Designing a nanobody against a plasmid stabilization system protein

The target is a plasmid stabilization system protein from the Bacteroidota/Chlorobiota group.

Target sequence: MNFSIVWSEFAESQLDEIYDYYCGEVGKEFAAKFVKGIINEPNKLLTTPFIGQEEELLKGRKIQYRYLVYKNYKLIYSVDLDNGLIRIADVFDTRQNPPKIRRNK

Starting nanobody, numbered sequentially along the chain: DVQLVESGGGLVQAGGSLRLSCAASGFTLVIYDMYWGRQAPGKGREWVSGISGLDGPTYYADSVKGRFTISRDNAKNTLYLQMNNLKPEDTALYYCARSRIYYKELAYWGQGTQVTVSS

Here is the predicted structure of the unmutated complex.
Amino acid sequence: MNFSIVWSEFAESQLDEIYDYYCGEVGKEFAAKFVKGIINEPNKLLTTPFIGQEEELLKGRKIQYRYLVYKNYKLIYSVDLDNGLIRIADVFDTRQNPPKIRRNK
Amino acid sequence: DVQLVESGGGLVQAGGSLRLSCAASGFTLVIYDMYWGRQAPGKGREWVSGISGLDGPTYYADSVKGRFTISRDNAKNTLYLQMNNLKPEDTALYYCARSRIYYKELAYWGQGTQVTVSS
């Protein structure tokens, strides 16, 4: 099965916030490299889509969510087997209150 | 809300220059692949130029290579198209567009700005 990666609008908005945050905290060059790392992390899913750990705080939803970890962030995703898509739903800062992960719908 | 607003079009004589601007709001422009396209009267949409996100390379259609330059100002969250040595065949509605991350399908574009090049 050939998979493609699709980022949700919400996940893209989280990248914008992460970029702005690191621009203020470190600088533009670091922020760009950091965000590029996040964008590239899901590439491993193209060959091993179920390698991510199941997200326990999202159990019981219609869609099974999994995550990868990049630095202090969880990349929340699901596998859409019918369409051959890996859907990136959120980029969640693990330093935040864990129940806020449920903001992803 | 993602919004793209083009400006800088107008009437110019052949051989002249214009600089188009595309003001972006609702997203951080530098992250995304950005494009300029155009549509001449009675013709389909034509890709003109692109710039890859996160300091990636620039690309140009053969018809504009050497005459047009795409750039961005990250502080102003604005995309530019510098158009030099304009020709009557460059007459078109010019629009900027943004793709989705990874999946290179265009998802957002502006209303466009008219460029008219007279002989």
């Amino acid at each position: 099965m050939n998979f493609s990666i699709v980022w949700s609008e919400f996940a893209e908005s989280q990248l914008d916030e992460i970029y702005d945050y690191y621009c203020g905290e470190v600088g533009k060059e670091f922020a760009a490299k950091f965000v590029k790392g996040i964008i590239n992390e899901p590439n491993k899913l193209l060959t091993t889509p179920f390698i991510g750990q199941e997200e326990e705080l999202l159990k019981g939803r219609k869609i099974q969510y999994r995550y990868l970890v990049y630095k202090n962030y969880k990349l929340i995703y699901s596998v859409d087997l019918d369409n051959g898509l890996i859907r990136i739903a959120d980029v969640f800062d693990t330093r935040q209150n864990p129940p806020k992960i449920r903001r992803n719908k | 809300d993602v919004q793209l607003v083009e400006s800088g079009g107008g009437l110019v004589q052949a051989g002249g220059s214009l600089r188009l601007s595309c003001a972006a709001s609702g997203f951080t422009l530098v992250i995304y692949d950005m494009y300029w396209g155009r549509q001449a009267p009675g013709k389909g949409r034509e890709w003109v130029s692109g710039i890859s996100g996160l300091d990636g390379p620039t690309y140009y259609a053969d018809s504009v290579k050497g005459r047009f330059t795409i750039s961005r100002d990250n502080a102003k969250n604005t995309l530019y198209l510098q158009m030099n040595n304009l020709k009557p065949e460059d007459t078109a509605l010019y629009y900027c567009a943004r793709s989705r991350i990874y999946y290179k399908e265009l998802a957002y574009w502006g209303q466009g700005t008219q460029v008219t090049v007279s002989s």

Nothing here comes from a binding experiment; every structure and outcome is a computed prediction.

1. In the binder's CDR1, Gly26 grazes target Asp16, Thr28 rests against target Asp16 and Tyr19, and Tyr32 hydrogen-bonds to target Asp16 and the Glu12 backbone. What do Gly26Ala, Thr28Arg and Tyr32Val do together? Prediction: The design ranks far worse, with no reliable binding pose. Valine cannot supply tyrosine's hydrogen bonds, though any of the substitutions could be responsible.

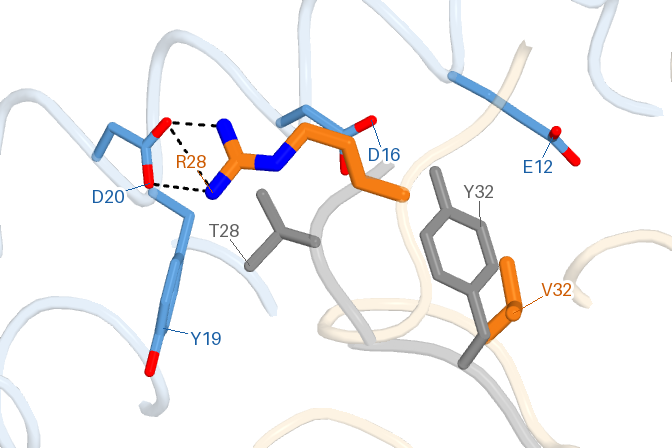
Thr28Arg and Tyr32Val near target Glu12, Asp16, Tyr19 and Asp20, with old side chains gray, new ones orange and target residues blue. Only one of the repeated predictions is pictured each time, with dashes for its possible hydrogen bonds; only those that persist from model to model count as bonds in the text.

2. Binder Ile31 in CDR1 touches target Tyr19 and Val35, while CDR3's Arg98 and Arg100 form salt bridges with target Glu12. How does a design with Ile31Phe, Arg98Asn and Arg100Leu fare? Prediction: Computed affinity decreases sharply, and the binder cannot be placed with confidence. Removing the positive charges around target Glu12 is a plausible cause, but the bulkier phenylalanine may contribute.

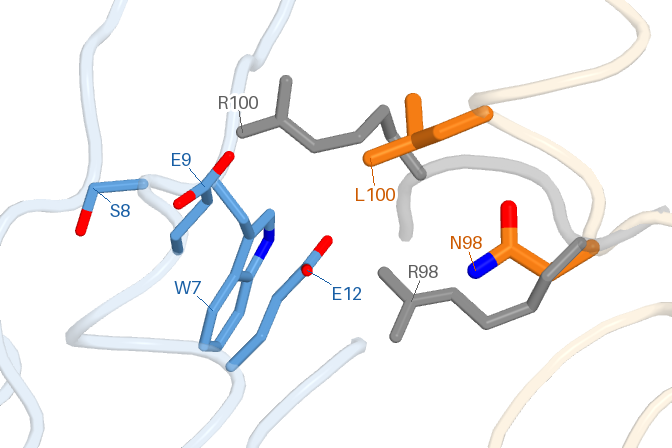
Arg100Leu and Arg98Asn, overlaid on the earlier pose, near target Trp7, Glu9 and Glu12.

3. Binder Phe27 in CDR1 only brushes target Asp16. Does Phe27Val matter? Prediction: It is expected to reduce affinity, and the pose becomes uncertain. So faint a contact hardly explains this; the ring may instead support the loop's shape.

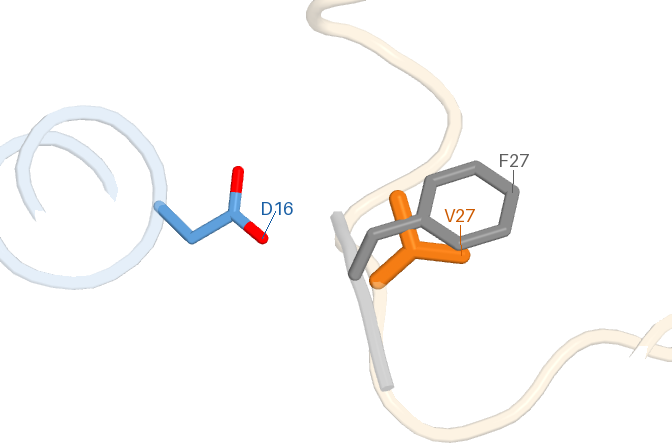
Phe27Val beside target Asp16.

4. What happens when Ile31Val trims a methyl group from the CDR1 residue lying against target Tyr19 and Val35? Prediction: Modelled affinity increases greatly, and this design replaces the start as the incumbent, the best so far. Val31 keeps only the Tyr19 contact, but binder Thr28 gains hydrogen bonds to target Asp16 and Asp20, and binder Leu54 reaches Tyr19. The smaller side chain probably lets its neighbours settle closer to the helix.

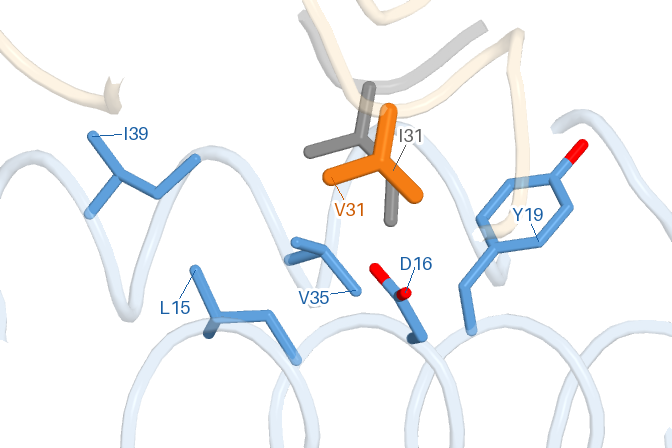
Ile31Val among target Leu15, Asp16, Tyr19, Val35 and Ile39.

5. Binder Pro57 in CDR2 makes no lasting contact with the target. What does Pro57Thr do? Prediction: The design ranks about the same, so the incumbent stays. Thr57 also lies off the interface, and binder Leu54 loses a backbone hydrogen bond to target Lys36 at no evident cost.

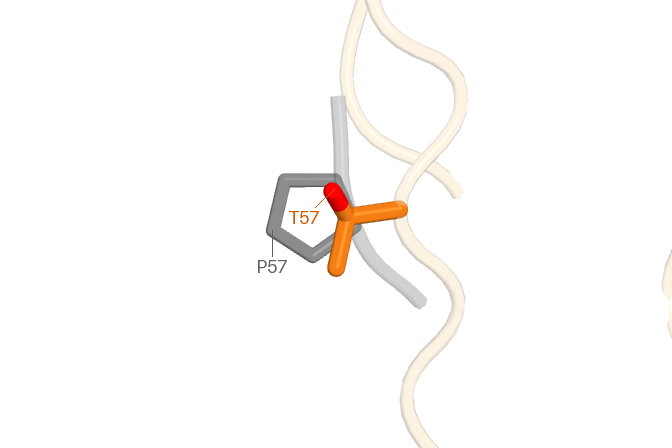
Pro57Thr, with no target residue close enough to show.

6. Binder Leu54 in CDR2 nestles among target Tyr19, Ala32, Val35 and Lys36. What follows from Leu54Gly? Prediction: Binding is predicted to weaken greatly, and no dependable pose emerges. Glycine presumably leaves this largely nonpolar patch uncovered and loosens the loop.

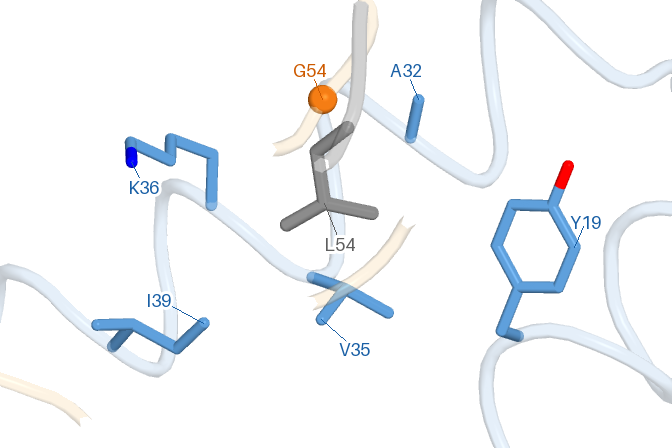
Leu54Gly facing target Tyr19, Ala32, Val35 and Lys36.

7. Next along CDR2, binder Asp55 just reaches target Ala32. How does the charge reversal Asp55Arg rank? Prediction: It ranks far worse, although arginine now lies against Ala32. The contacts do not explain this; repulsion from nearby target Lys28 is one possibility.

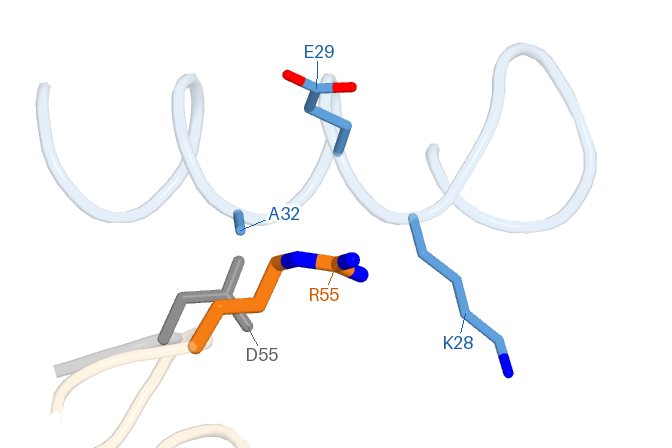
Asp55Arg near target Lys28, Glu29 and Ala32.

8. Binder Val31 touches target Tyr19, and CDR3's Tyr102 and Tyr103 touch target Ile5 and Val6, respectively. What comes of Val31Ile, Tyr102Lys and Tyr103Phe? Prediction: Expected affinity decreases. Ile31 meets target Asp16 and Tyr19, Lys102 touches target Trp7 and Ile39 and hydrogen-bonds to Asn43, and Phe103 stays on target Val6. Binder Thr28 loses its bond to target Asp20. Design 4 makes the restored isoleucine a likely contributor.

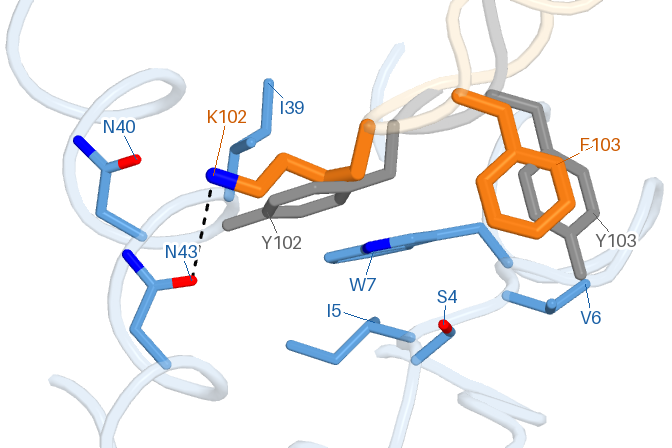
Tyr102Lys and Tyr103Phe near target Ile5, Val6, Trp7, Ile39 and Asn43.

9. Binder Leu106 in CDR3 has no persistent partner on the target. Does Leu106Pro make a difference? Prediction: It is expected to enhance affinity and joins Val31 in the incumbent. Proline makes no regular contact either, so its restricted backbone may help by holding CDR3 in a suitable shape.

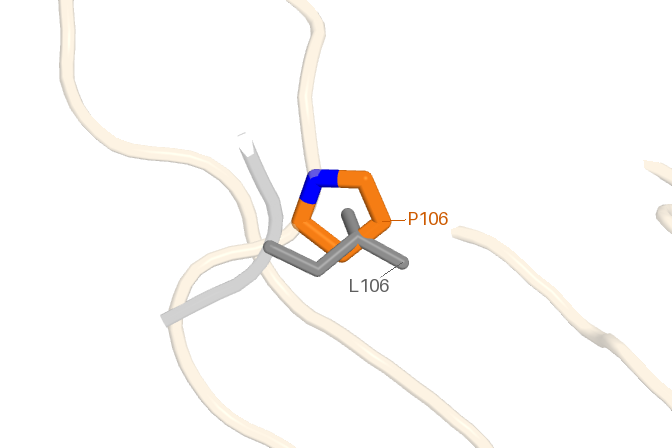
Leu106Pro, with no target residue in range.

10. What about Ser52Thr, at a CDR2 position that does not regularly meet the target? Prediction: Computed affinity is essentially unchanged, and serine stays. Threonine keeps the hydroxyl, and its extra methyl group finds no target partner.

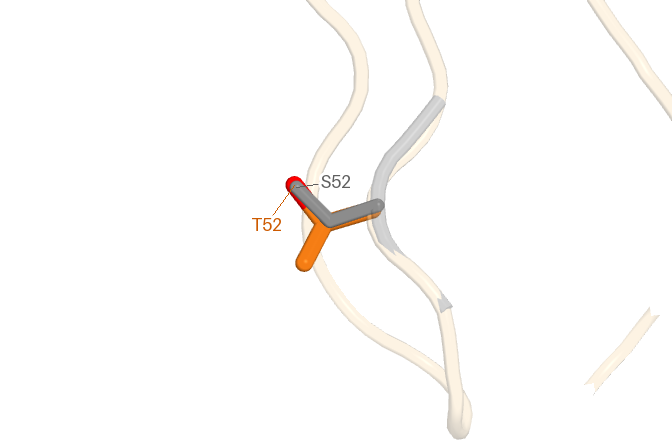
Ser52Thr, with no target residue near enough to draw.

11. Binder Pro57 still lies off the interface. How does Pro57Thr fare in the incumbent carrying Pro106? Prediction: This time it ranks far worse, with no trustworthy pose. Contacts do not account for the difference from design 5, a caution that a substitution tolerated in one background may not be in another.

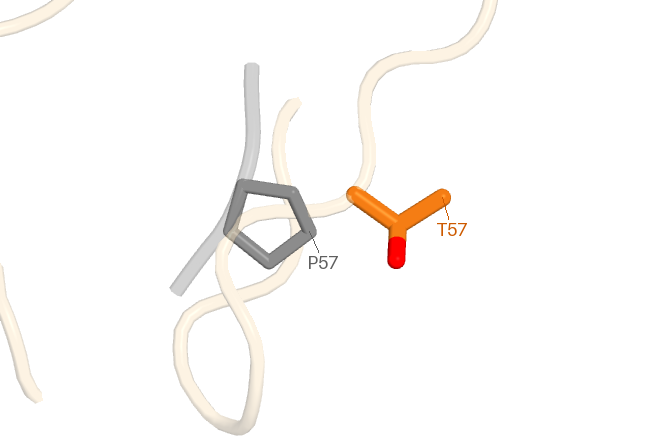
Pro57Thr, with no target residue within drawing distance.

12. Binder Val31 leans on target Tyr19, Arg98 pairs with target Glu12, and Tyr102 touches target Ile5. What is the effect of Val31Leu, Arg98Thr and Tyr102Phe? Prediction: Modelled affinity decreases steeply, and the pose is unresolved. Threonine cannot form the salt bridge, and leucine may crowd a site where valine outperforms isoleucine, but these effects cannot be separated.

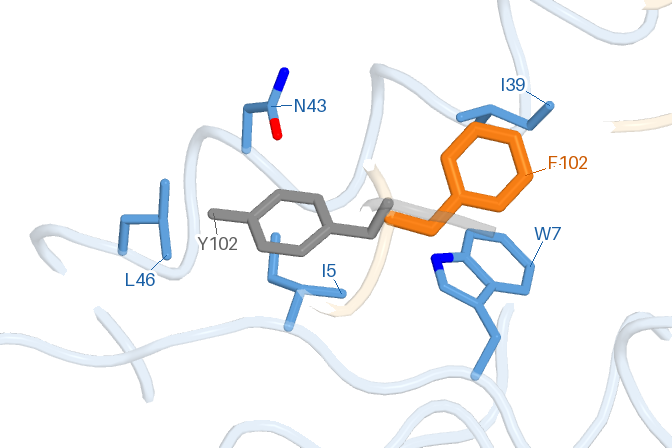
Tyr102Phe near target Ile5, Trp7, Ile39 and Asn43.

13. Binder Tyr32 hydrogen-bonds to target Glu12 and Asp16, Tyr102 rests on target Ile5, and CDR3's Tyr108 hydrogen-bonds to target Glu9. Where do Tyr32His, Tyr102Met and Tyr108Asp lead? Prediction: They are expected to reduce affinity greatly. His32 keeps the Asp16 bond but not the one to Glu12, Met102 only skims the target, and Asp108 loses contact. Binder Arg100 gains a salt bridge to Glu9, while Arg98 loses its own to Glu12. An added negative charge probably suits this acidic surface poorly.

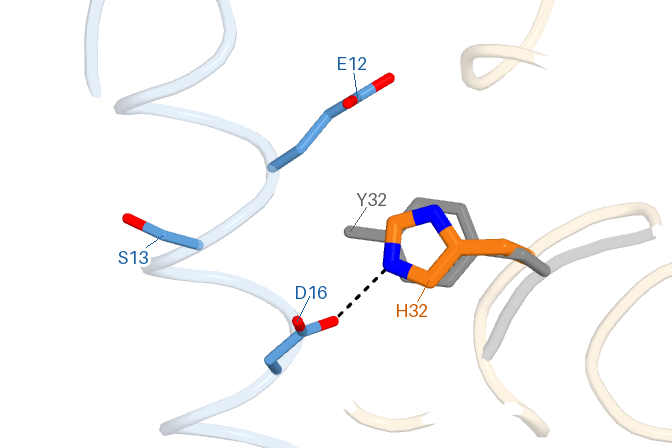
Tyr32His beside target Glu12, Ser13 and Asp16.

14. Binder Leu54 covers the patch around target Val35, Arg100 bonds to target Glu12 and the Trp7 backbone, and Tyr103 grazes target Ser4 to Val6. How do Leu54Phe, Arg100His and Tyr103Met compare? Prediction: The design ranks worse. Phe54 reaches target Ile39 but drops the backbone bond to target Lys36, and Met103 loses touch. His100 hydrogen-bonds to Glu12 without the salt bridge or the Trp7 bond, so a shorter, mostly neutral side chain may only partly replace arginine.

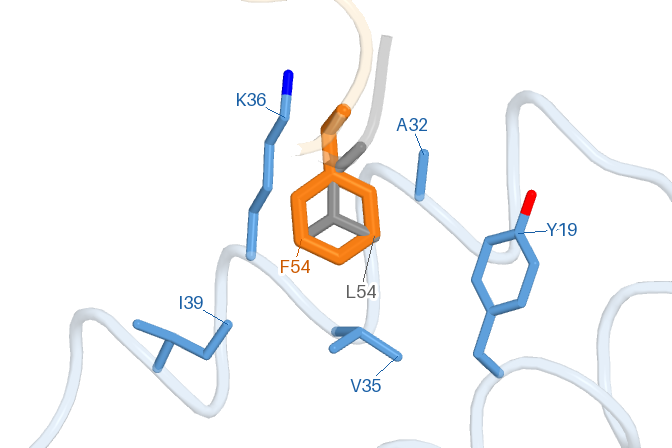
Leu54Phe against target Tyr19, Ala32, Val35, Lys36 and Ile39.

15. What if Arg100Tyr alone replaces the binder arginine linking target Trp7 and Glu12? Prediction: Binding is predicted to weaken severely. Tyr100 holds no stable contact, binder Ile101 loses its backbone bond to Glu12, and binder Thr28 loses its bond to target Asp20. Arginine's reach and charge appear to anchor CDR3.

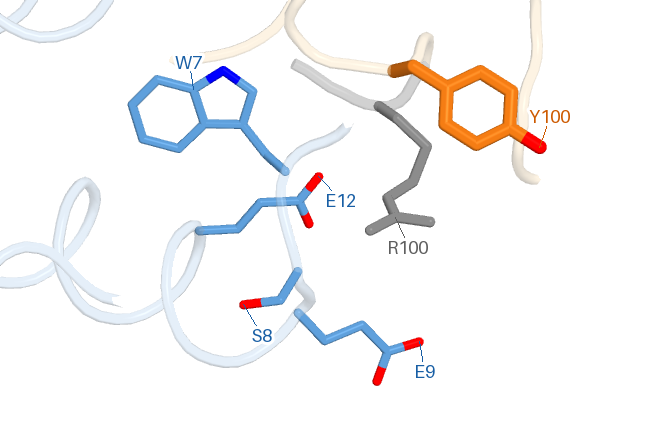
Arg100Tyr near target Trp7, Ser8, Glu9 and Glu12.

16. In CDR3, binder Ser99 has no regular target contact, Tyr102 lies on target Ile5, and Tyr103 brushes target Ser4 to Val6. What do Ser99Ala, Tyr102Gly and Tyr103Gln bring? Prediction: Expected affinity increases, and all three enter the incumbent. Ala99 and Gly102 make no sustained contact, and Gln103 merely grazes Val6, so contacts do not explain the gain. The loop may sit more easily, but no single substitution can be credited.

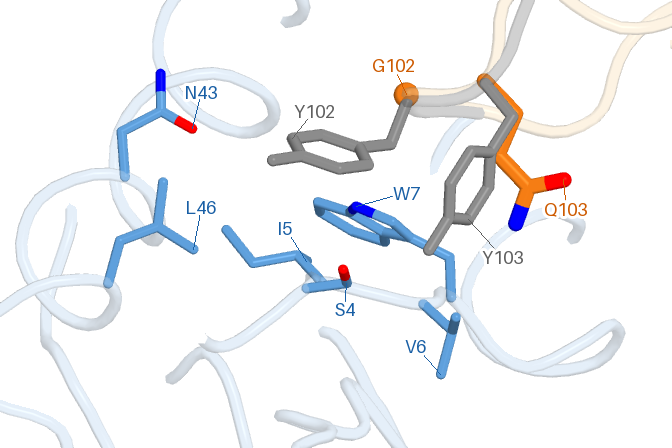
Tyr102Gly and Tyr103Gln near target Ser4, Ile5, Val6 and Trp7.

17. Binder Val30 and Val31 in CDR1 press against target Tyr19, and Arg100 pairs with target Glu12. What results from Val30Leu, Val31Glu and Arg100Glu? Prediction: The design ranks far worse and has no convincing pose. The new glutamates are probably repelled by the helix bearing target Glu12 and Asp16.

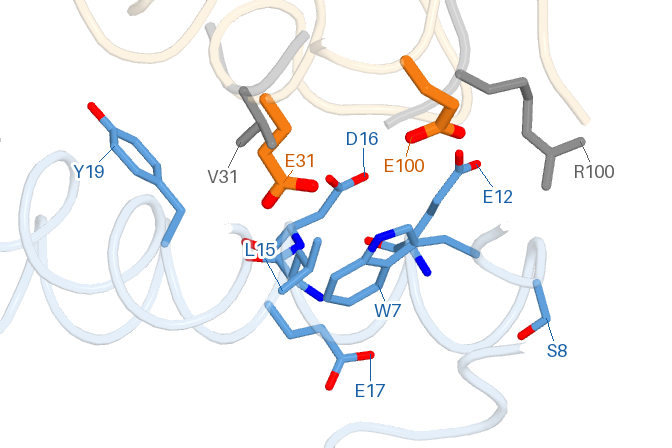
Arg100Glu and Val31Glu, overlaid on the earlier pose, near target Trp7, Glu12, Asp16 and Tyr19.

18. Binder Ile101 in CDR3 tucks against target Trp7, Glu12, Leu15 and Ile39, and its backbone hydrogen-bonds to Glu12. How does Ile101Pro fare? Prediction: It is predicted to weaken binding. Proline touches the same residues but loses the hydrogen bond, and binder Arg100 loses its bond to Trp7, although binder Gln103 gains one to target Ile5. Proline's lack of a backbone NH is the likely reason.

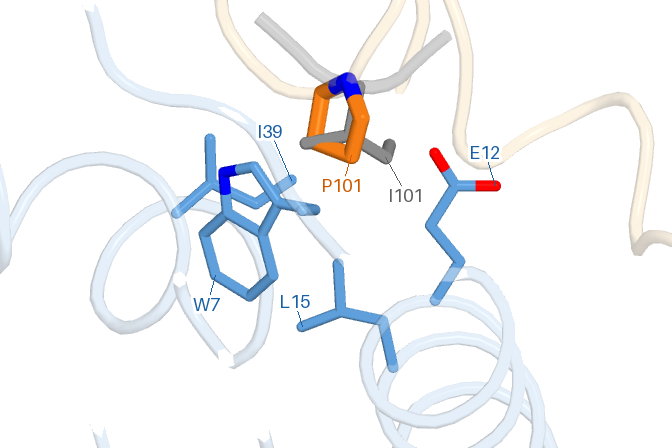
Ile101Pro among target Trp7, Glu12, Leu15 and Ile39.

19. In CDR1, binder Phe27 skims target Asp16, Thr28 hydrogen-bonds to target Asp16 and Asp20, and Tyr32 to target Glu12 and Asp16. What happens with Phe27Asn, Thr28Met and Tyr32Asn? Prediction: Computed affinity decreases greatly, and the pose shifts. Asn27 loses contact, Met28 only brushes Asp16, Asn32 bonds to Glu12 alone, and binder Val31 moves from target Tyr19 to Leu15. Losing the bonds to the aspartates may let CDR1 slip.

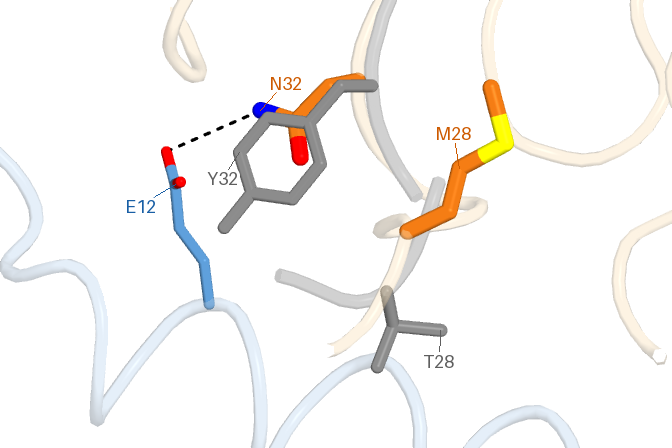
Thr28Met and Tyr32Asn near target Glu12, with the earlier binder overlaid on the new pose.

The best overall is design 16, which carries Ile31Val, Ser99Ala, Tyr102Gly, Tyr103Gln and Leu106Pro. It ranks far better than the start and has a confidently predicted interface.

Final sequence: DVQLVESGGGLVQAGGSLRLSCAASGFTLVVYDMYWGRQAPGKGREWVSGISGLDGPTYYADSVKGRFTISRDNAKNTLYLQMNNLKPEDTALYYCARARIGQKEPAYWGQGTQVTVSS

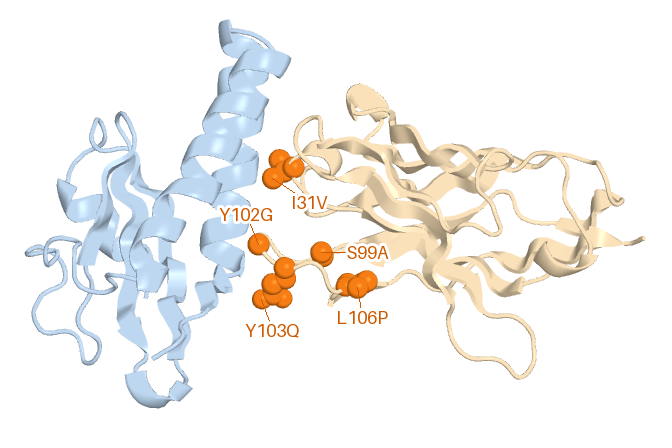
The final complex, with the target pale blue, the binder pale orange and side chains that differ from the start as orange spheres.

The predictions favor a binder that meets the target's acidic helix with positive charges and hydrogen-bond donors. Binder Arg98 and Arg100 pair with target Glu12, Tyr32 bonds to target Glu12 and Asp16, Thr28 to target Asp16 and Asp20, and Tyr108 to target Glu9. Of these, only Arg100 is tested alone.

They also favor well-sized nonpolar side chains: valines at binder positions 30 and 31 against target Tyr19, leucine at 54 over target Tyr19, Ala32, Val35 and Lys36, and isoleucine at 101, with its backbone NH, against target Trp7, Leu15 and Ile39. Elsewhere in the binder, Pro106 is preferred, and positions 102 and 103 need no aromatic rings. The predictions argue against adding acidic residues opposite the acidic helix, enlarging Val31, placing glycine at 54, arginine at 55 or proline at 101, and assuming that Phe27 and Pro57 are free to change because they make little or no contact.